# Designing a nanobody against the Tistrella protein TMO_3099

This site on TMO_3099, a UPF0235 protein from Tistrella, poses a mixed chemical problem. A strand rich in charged side chains runs into a glycine-proline loop, with a helix presenting a phenylalanine nearby. A binder must cover the nonpolar rings while offering partners to any polar groups that it shields from water.

Target sequence: MSDDMTGMAAPAVEREGPANVSIFVKVQPKARKAAIEPARDDGHGRMRLQVKVTAAPEDGKANAAVERLVAEALGIARNRVRVVQGVTDRAKRLGIEGEGFADAEDIAARARGLGA

Starting nanobody: QVQLQESGGGLVQAGGSLRLSCAVSGSLSNLVSHDWYRQAPGKQRELVASLESNGKANYADSVKGRFTITRDNAKNTVYLQMNSLKPEDTAVYYCHALLRSPSRPPVFNHYWGQGTQVTVSS

This is the structural model for those sequences.
Amino acid sequence: MSDDMTGMAAPAVEREGPANVSIFVKVQPKARKAAIEPARDDGHGRMRLQVKVTAAPEDGKANAAVERLVAEALGIARNRVRVVQGVTDRAKRLGIEGEGFADAEDIAARARGLGA
Amino acid sequence: QVQLQESGGGLVQAGGSLRLSCAVSGSLSNLVSHDWYRQAPGKQRELVASLESNGKANYADSVKGRFTITRDNAKNTVYLQMNSLKPEDTAVYYCHALLRSPSRPPVFNHYWGQGTQVTVSS
Repeated sequence: MSDDMTGMAAPAVEREGPANVSIFVKVQPKARKAAIEPARDDGHGRMRLQVKVTAAPEDGKANAAVERLVAEALGIARNRVRVVQGVTDRAKRLGIEGEGFADAEDIAARARGLGA
Repeated sequence: QVQLQESGGGLVQAGGSLRLSCAVSGSLSNLVSHDWYRQAPGKQRELVASLESNGKANYADSVKGRFTITRDNAKNTVYLQMNSLKPEDTAVYYCHALLRSPSRPPVFNHYWGQGTQVTVSS
């Protein structure tokens, strides 16, 4: 299925145990407008969701803005989305804690639809 | 700290069965789950089955009713019984353990086995 990231613009999404999901993103800080845009190959075969935020990159500001924007796009509480890898890099992994297995499955499915 | 070693993979005809074993050693303090993942060539790794520390088993829709995850505490071994196998089940299967520290925010520790190949012929 397109969940294997071979479909159009679908971002890379992984399940991490029964309740957690990771999304791979590429972040553009200091953009004129916050936006989530179609995933693009990062040159290594990973489809990264393109995320623009108006916040500056320093002092965790861009990370916080990315967390908020993605949480809002998924319709989940802001504190459930965190940057877990790539804290100082534009290429980041976001961790999302689901409220159980079925919730995490739903979140992963919704995440694969982002940027479409 | 935690060490996992899979076995039981192999070649099997469609419709057949295999049982994967995952030998577990080391400390399992604050265990969240034992899990099985699989990764087919050119695809992202996917969660197949999860056995939570409280004994609740969860399955991906693609394997529900065909696969069963269990744990034998006496042998410190986690099993994946795979029945009614299909060619699309062909993948490297990985045993995984997830532990959660009590810190704030919580820290998740991931432990992986080396993988065992399952090939289902049509």

All structures and binding outcomes described here come from computation, not measurement. Residues are numbered sequentially along each chain, rather than by an antibody convention.

In the starting model, the binder's Ser33, Ser50 and Glu52 gather around the target's loop residue Pro18, while its Leu47 and Asn58 lie against the helical Phe101. Binder Tyr37 hydrogen-bonds to the backbone of target Arg15 and Gly17, binder Arg45 forms a salt bridge with target Glu14, and binder His110 rests on target Glu16. Binder Asp61 sits near a like charge, target Glu105. Each candidate makes one replacement in the template, meaning the best design so far.

Candidate 1. Introduced into CDR2 of this binder, E52P is a large setback for predicted binding. Glu52 lies against target Pro18 in the template, whereas the variant has no reliable placement on the target. Proline restricts the backbone and removes an amide hydrogen, which may distort the binder's loop.

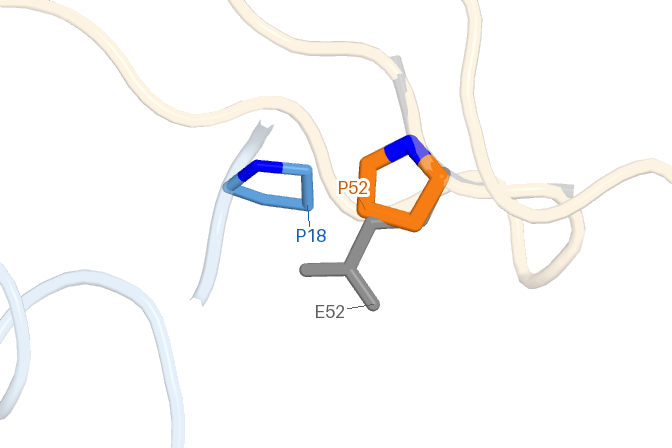
E52P overlaid on the template's pose near target Pro18, with the old side chain in gray, the new one in orange and target residues in blue. In every panel, a dashed line is a polar contact in that particular model; some don't hold up in repeat predictions, and the text doesn't count them.

Candidate 2. As long as L98D is included in CDR3, the binder is expected to fall far short of the template. Leu98 only grazes target Glu16 and Gly17, yet no convincing complex emerges with aspartate. A negative charge so near Glu16 is a plausible cause.

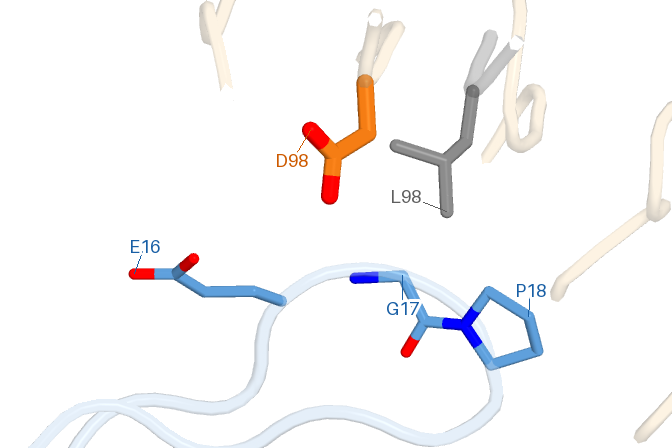
L98D beside target Glu16, Gly17 and Pro18.

Candidate 3. For S33Y in CDR1, the prediction is a steep regression from the template. The small serine fits against target Pro18, but the tyrosine variant cannot be placed with confidence. Aromatic rings often stack well on proline, so the trouble here may be a lack of room.

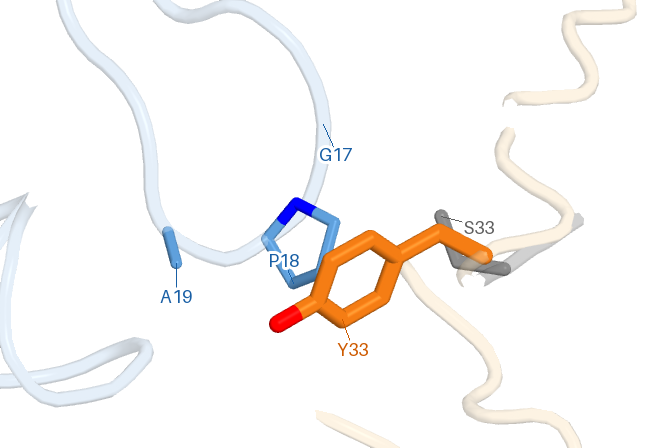
S33Y overlaid on the template's pose, with target Gly17, Pro18 and Ala19.

Candidate 4. Made in CDR1, D35S is a major setback for modelled binding. Asp35 has only marginal contact with target Gly17 and Pro18, but with serine the binding arrangement becomes uncertain. The contacts do not explain so large an effect.

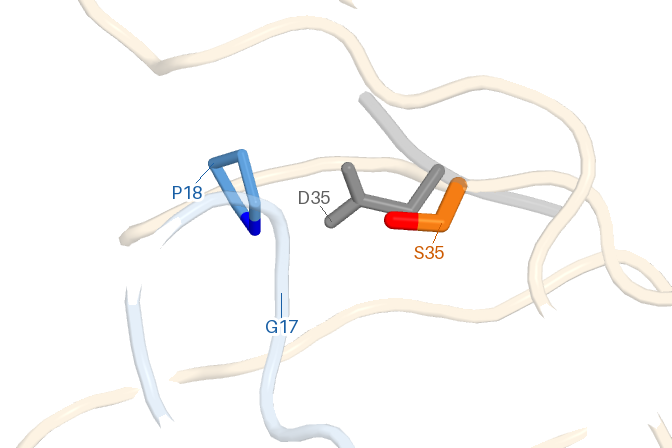
D35S near target Gly17 and Pro18.

Candidate 5. With L98E in CDR3, the binder is predicted to underperform the template badly. Leucine's light touch on target Glu16 and Gly17 gives way to a poorly defined complex. Glutamate reaches farther than aspartate and fares similarly, suggesting that added charge or lost hydrophobicity matters more than length.

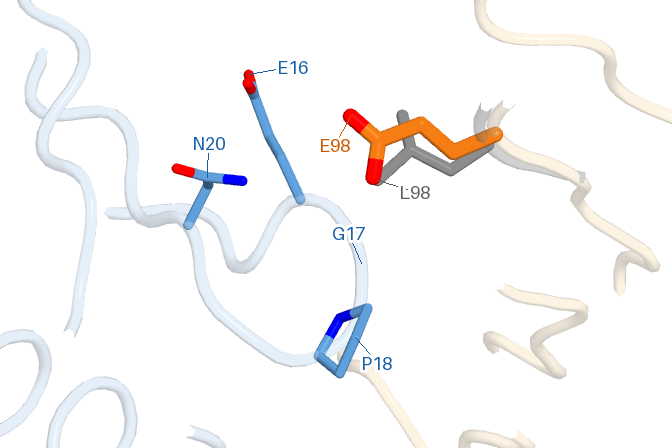
L98E overlaid on the template's pose, with target Glu16, Gly17, Pro18 and Asn20.

Candidate 6. The computed result for N58I in CDR2 is a large regression. Asn58 rests against target Phe101, and isoleucine might seem a natural partner for that ring, but the variant finds no dependable binding mode. Either its branched shape or the loss of the amide could be responsible.

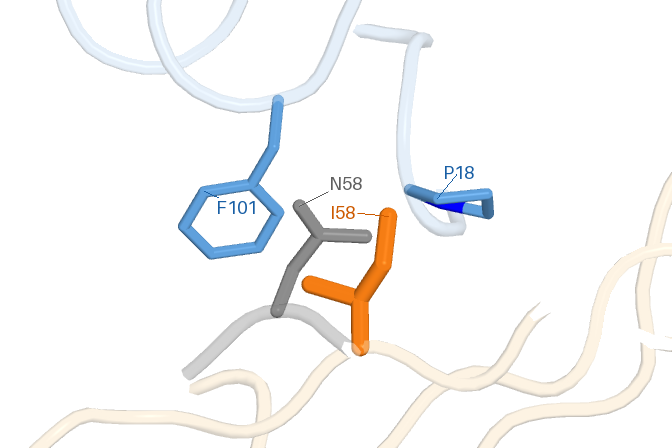
N58I with target Pro18 and Phe101.

Candidate 7. Introduced at the same position, N58V sharply reduces predicted binding. The complex in which asparagine meets target Phe101 is no longer modelled with confidence. Valine is smaller than isoleucine, so bulk alone is an unlikely explanation.

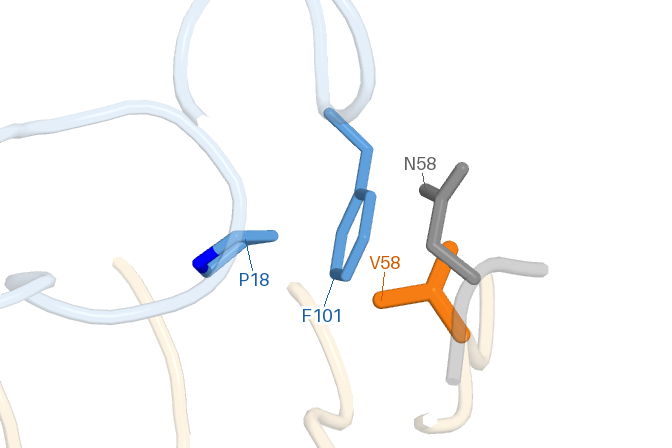
N58V with target Pro18 and Phe101.

Candidate 8. As long as CDR1 carries S33R, the binder is expected to trail the template by a wide margin. Serine sits against target Pro18, while arginine leaves the binder without a clear position. Arginine and tyrosine differ in chemistry but are both large, which points to limited space.

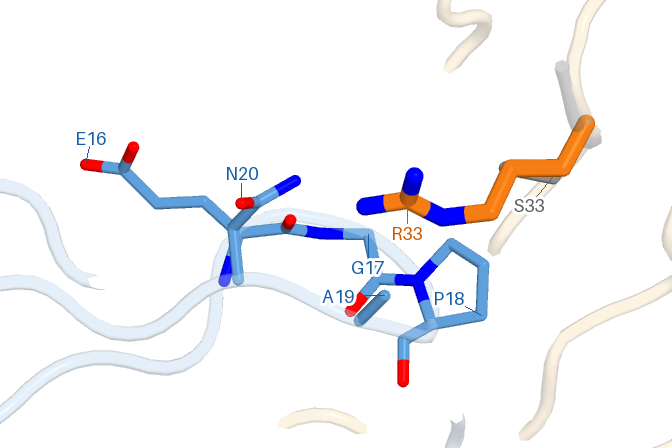
S33R overlaid on the template's pose, along target residues Glu16 to Asn20.

Candidate 9. For N58L in CDR2, the prediction is a severe regression. No trustworthy interface takes the place of the one in which Asn58 touches target Phe101. Leucine branches farther from the backbone than isoleucine or valine, so the position of the branch is probably not the issue.

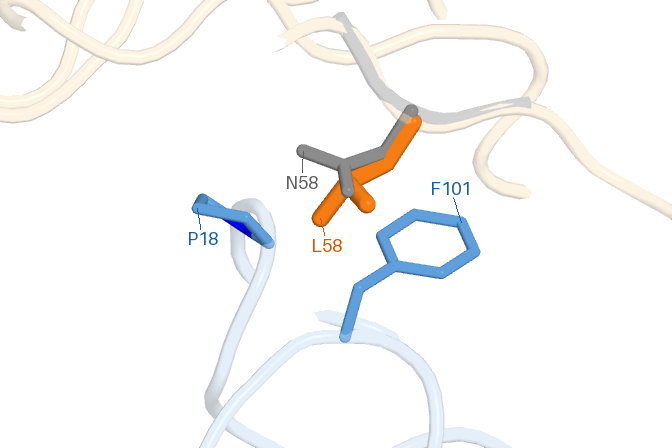
N58L overlaid on the template's pose, near target Pro18 and Phe101.

Candidate 10. Placed in CDR2, S50D is a large setback for computed binding. Ser50 contacts target Pro18, and the aspartate variant has no well-defined bound arrangement. A larger, charged group may be hard to accommodate against a nonpolar ring that cannot replace the water it sheds.

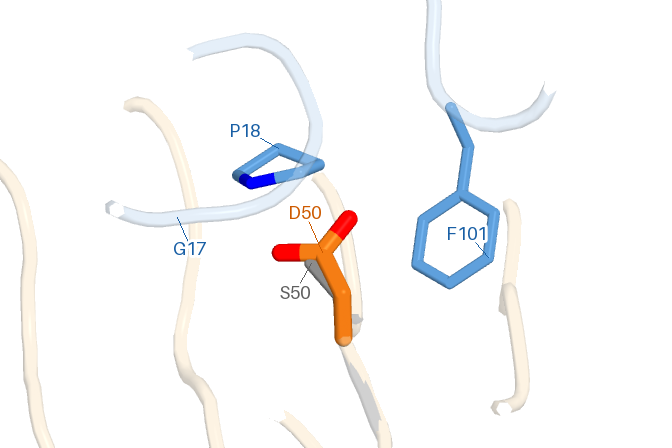
S50D overlaid on the template's pose, with target Gly17, Pro18 and Phe101.

Candidate 11. With N58M in CDR2, the binder is predicted to do far worse than the template. Methionine is flexible and unbranched, yet substituting it for the asparagine against target Phe101 also leaves the complex uncertain. Four nonpolar shapes now agree, suggesting that the polar amide has a role that its contact with the ring does not reveal.

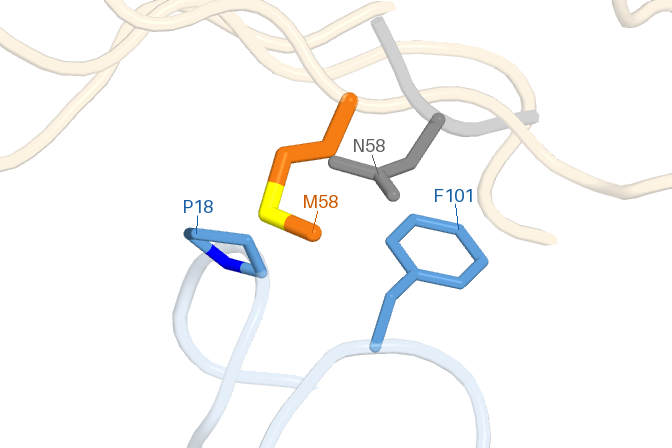
N58M beside target Pro18 and Phe101.

Candidate 12. The computed result for H110N in CDR3 is a large improvement on the template. Histidine simply rests on target Glu16, whereas asparagine forms a hydrogen bond to it. Binder Leu98 also settles against Glu16, and binder Phe108 against target Asn20. A compact amide is a good donor for an acidic partner, and it may let the surrounding loop sit closer. H110N is carried forward in the new template.

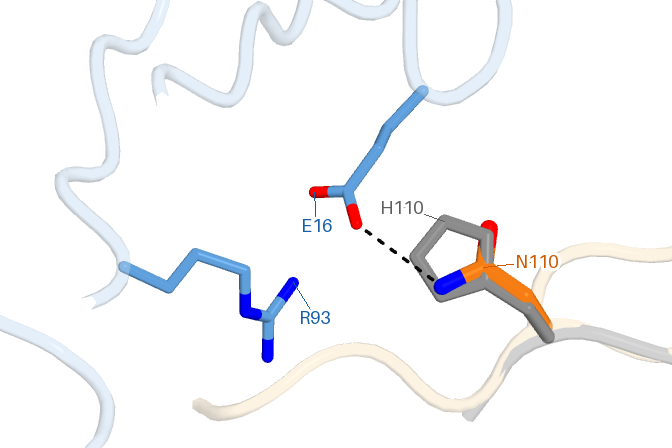
H110N with the two designs superimposed, showing target Glu16 and Arg93.

Candidate 13. Introduced into this new template, N58M is a major setback for predicted binding. Asn58 still meets target Phe101, and methionine again yields no credible placement. The gain in CDR3 apparently does not free this CDR2 position to change.

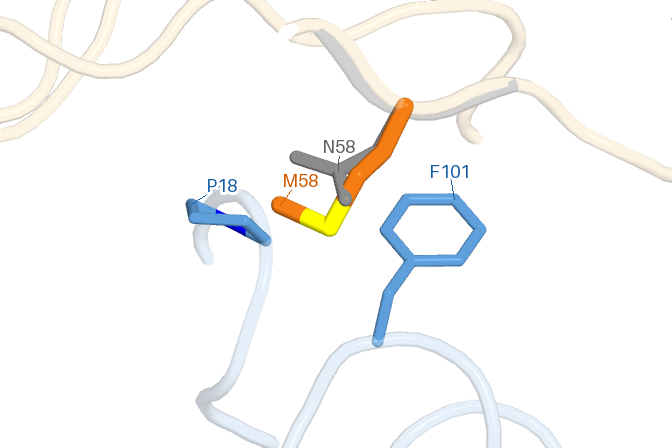
N58M overlaid on the pose of the Asn110 template, near target Pro18 and Phe101.

Candidate 14. As long as L98H is included in CDR3, the binder is expected to fall well below the template, by a large margin. Leu98 now lies against target Glu16, and with histidine the complex cannot be modelled reliably. Histidine is not acidic, so repulsion cannot account for all three replacements here. Loss of leucine's aliphatic side chain is the likelier common cause.

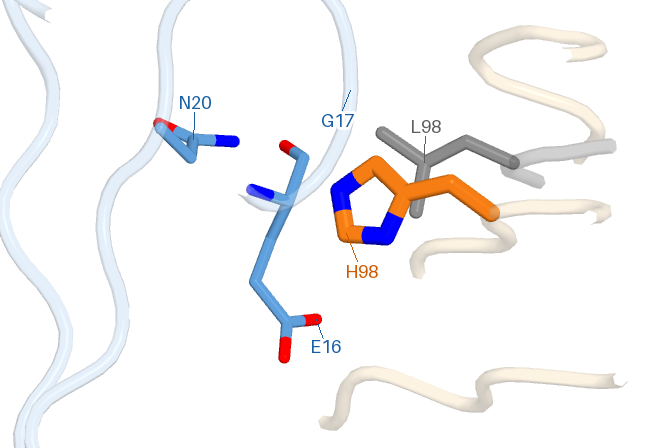
L98H beside target Glu16, Gly17 and Asn20.

Candidate 15. For S50V in CDR2, the prediction is a regression from the template. Valine keeps serine's contact with target Pro18 and also reaches Phe101. Binder Val32 takes over from Ser33 against Pro18, and binder Asp61 is no longer close to target Glu105. Some of this looks helpful, but the extra bulk may shift the binder into a poorer fit, a reminder that an added hydrophobic contact need not be a gain.

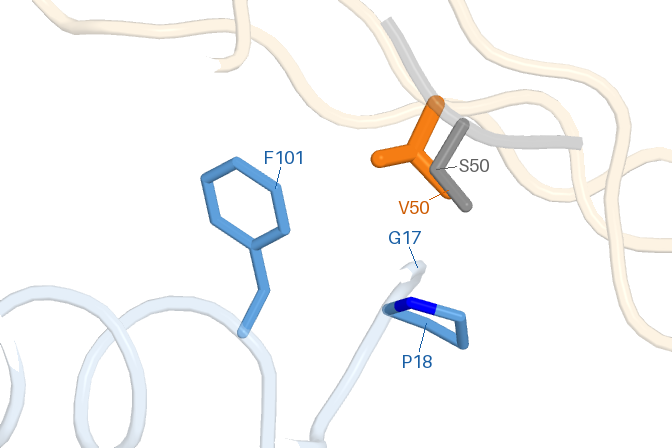
S50V with target Gly17, Pro18 and Phe101.

Candidate 16. Made in the Asn110 template, S50D greatly weakens modelled binding. The serine's contact with target Pro18 once more gives way to an unresolved complex. Aspartate and valine are both larger than serine and both lack its hydroxyl, so either feature could matter at this CDR2 position.

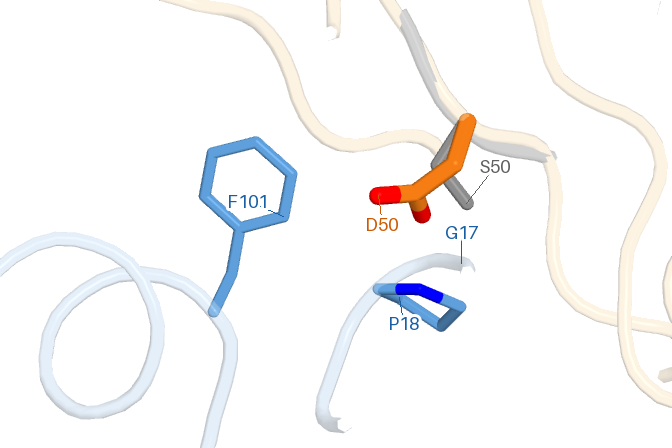
S50D overlaid on the pose of the Asn110 template, with target Gly17, Pro18 and Phe101.

Candidate 17. With P106E in CDR3, the binder is predicted to outbind the template. Proline has no consistent contact with the target, while glutamate forms a salt bridge with Arg82 on a target strand. Binder Phe108 gains a contact with target Glu16, and binder Asp61 no longer sits near target Glu105. The new charge pair is a likely contributor, though removing proline may also let the loop adjust. P106E is kept.

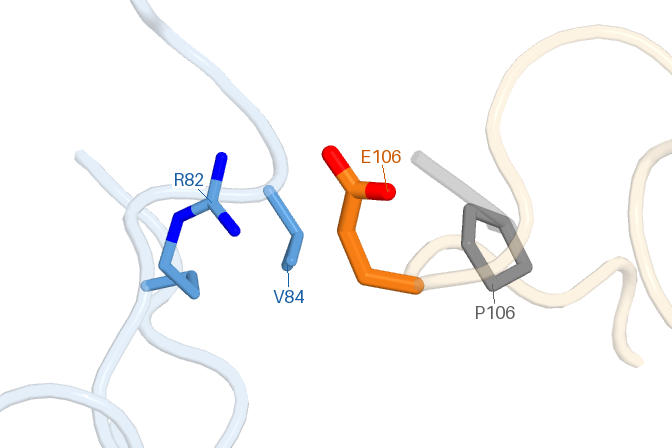
P106E beside target Arg82 and Val84.

The best design overall combines H110N and P106E. It is predicted to bind far better than the starting nanobody, with moderate confidence in the modelled interface.

Final sequence: QVQLQESGGGLVQAGGSLRLSCAVSGSLSNLVSHDWYRQAPGKQRELVASLESNGKANYADSVKGRFTITRDNAKNTVYLQMNSLKPEDTAVYYCHALLRSPSRPEVFNNYWGQGTQVTVSS

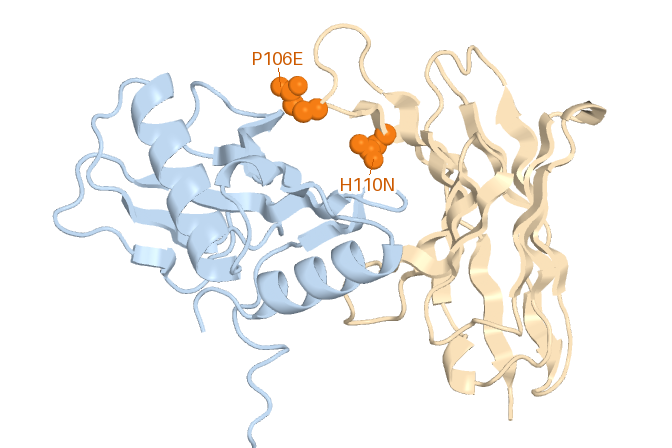
The whole final complex, with the target in pale blue, the binder in pale orange and the side chains introduced by P106E and H110N as orange spheres.

For this target, the predictions favor CDR3 side chains matched to the charged residues on its strands: a compact hydrogen-bond donor at binder position 110 for Glu16, and an acid at position 106 for Arg82. Around them, the binder's hydrophobic Leu98 covers target Glu16, its Phe108 covers Glu16 and Asn20, and its Val107 meets Val84. Binder Arg104 hydrogen-bonds to the backbone of target Val83. The framework also carries part of the interface, although no candidate tests it: Tyr37 bonds to the target backbone, Arg45 pairs with target Glu14, and Leu47 lies against target Arg15 and Phe101.

Around target Pro18 and Phe101, the predictions favor keeping the binder's polar residues: small serines at 33 and 50, along with Asp35, Glu52 and Asn58. They argue against large side chains at 33, serine at 35, valine or aspartate at 50, proline at 52, and acids or histidine at 98. They also consistently disfavor aliphatic side chains and methionine at 58, however inviting the neighboring phenylalanine looks.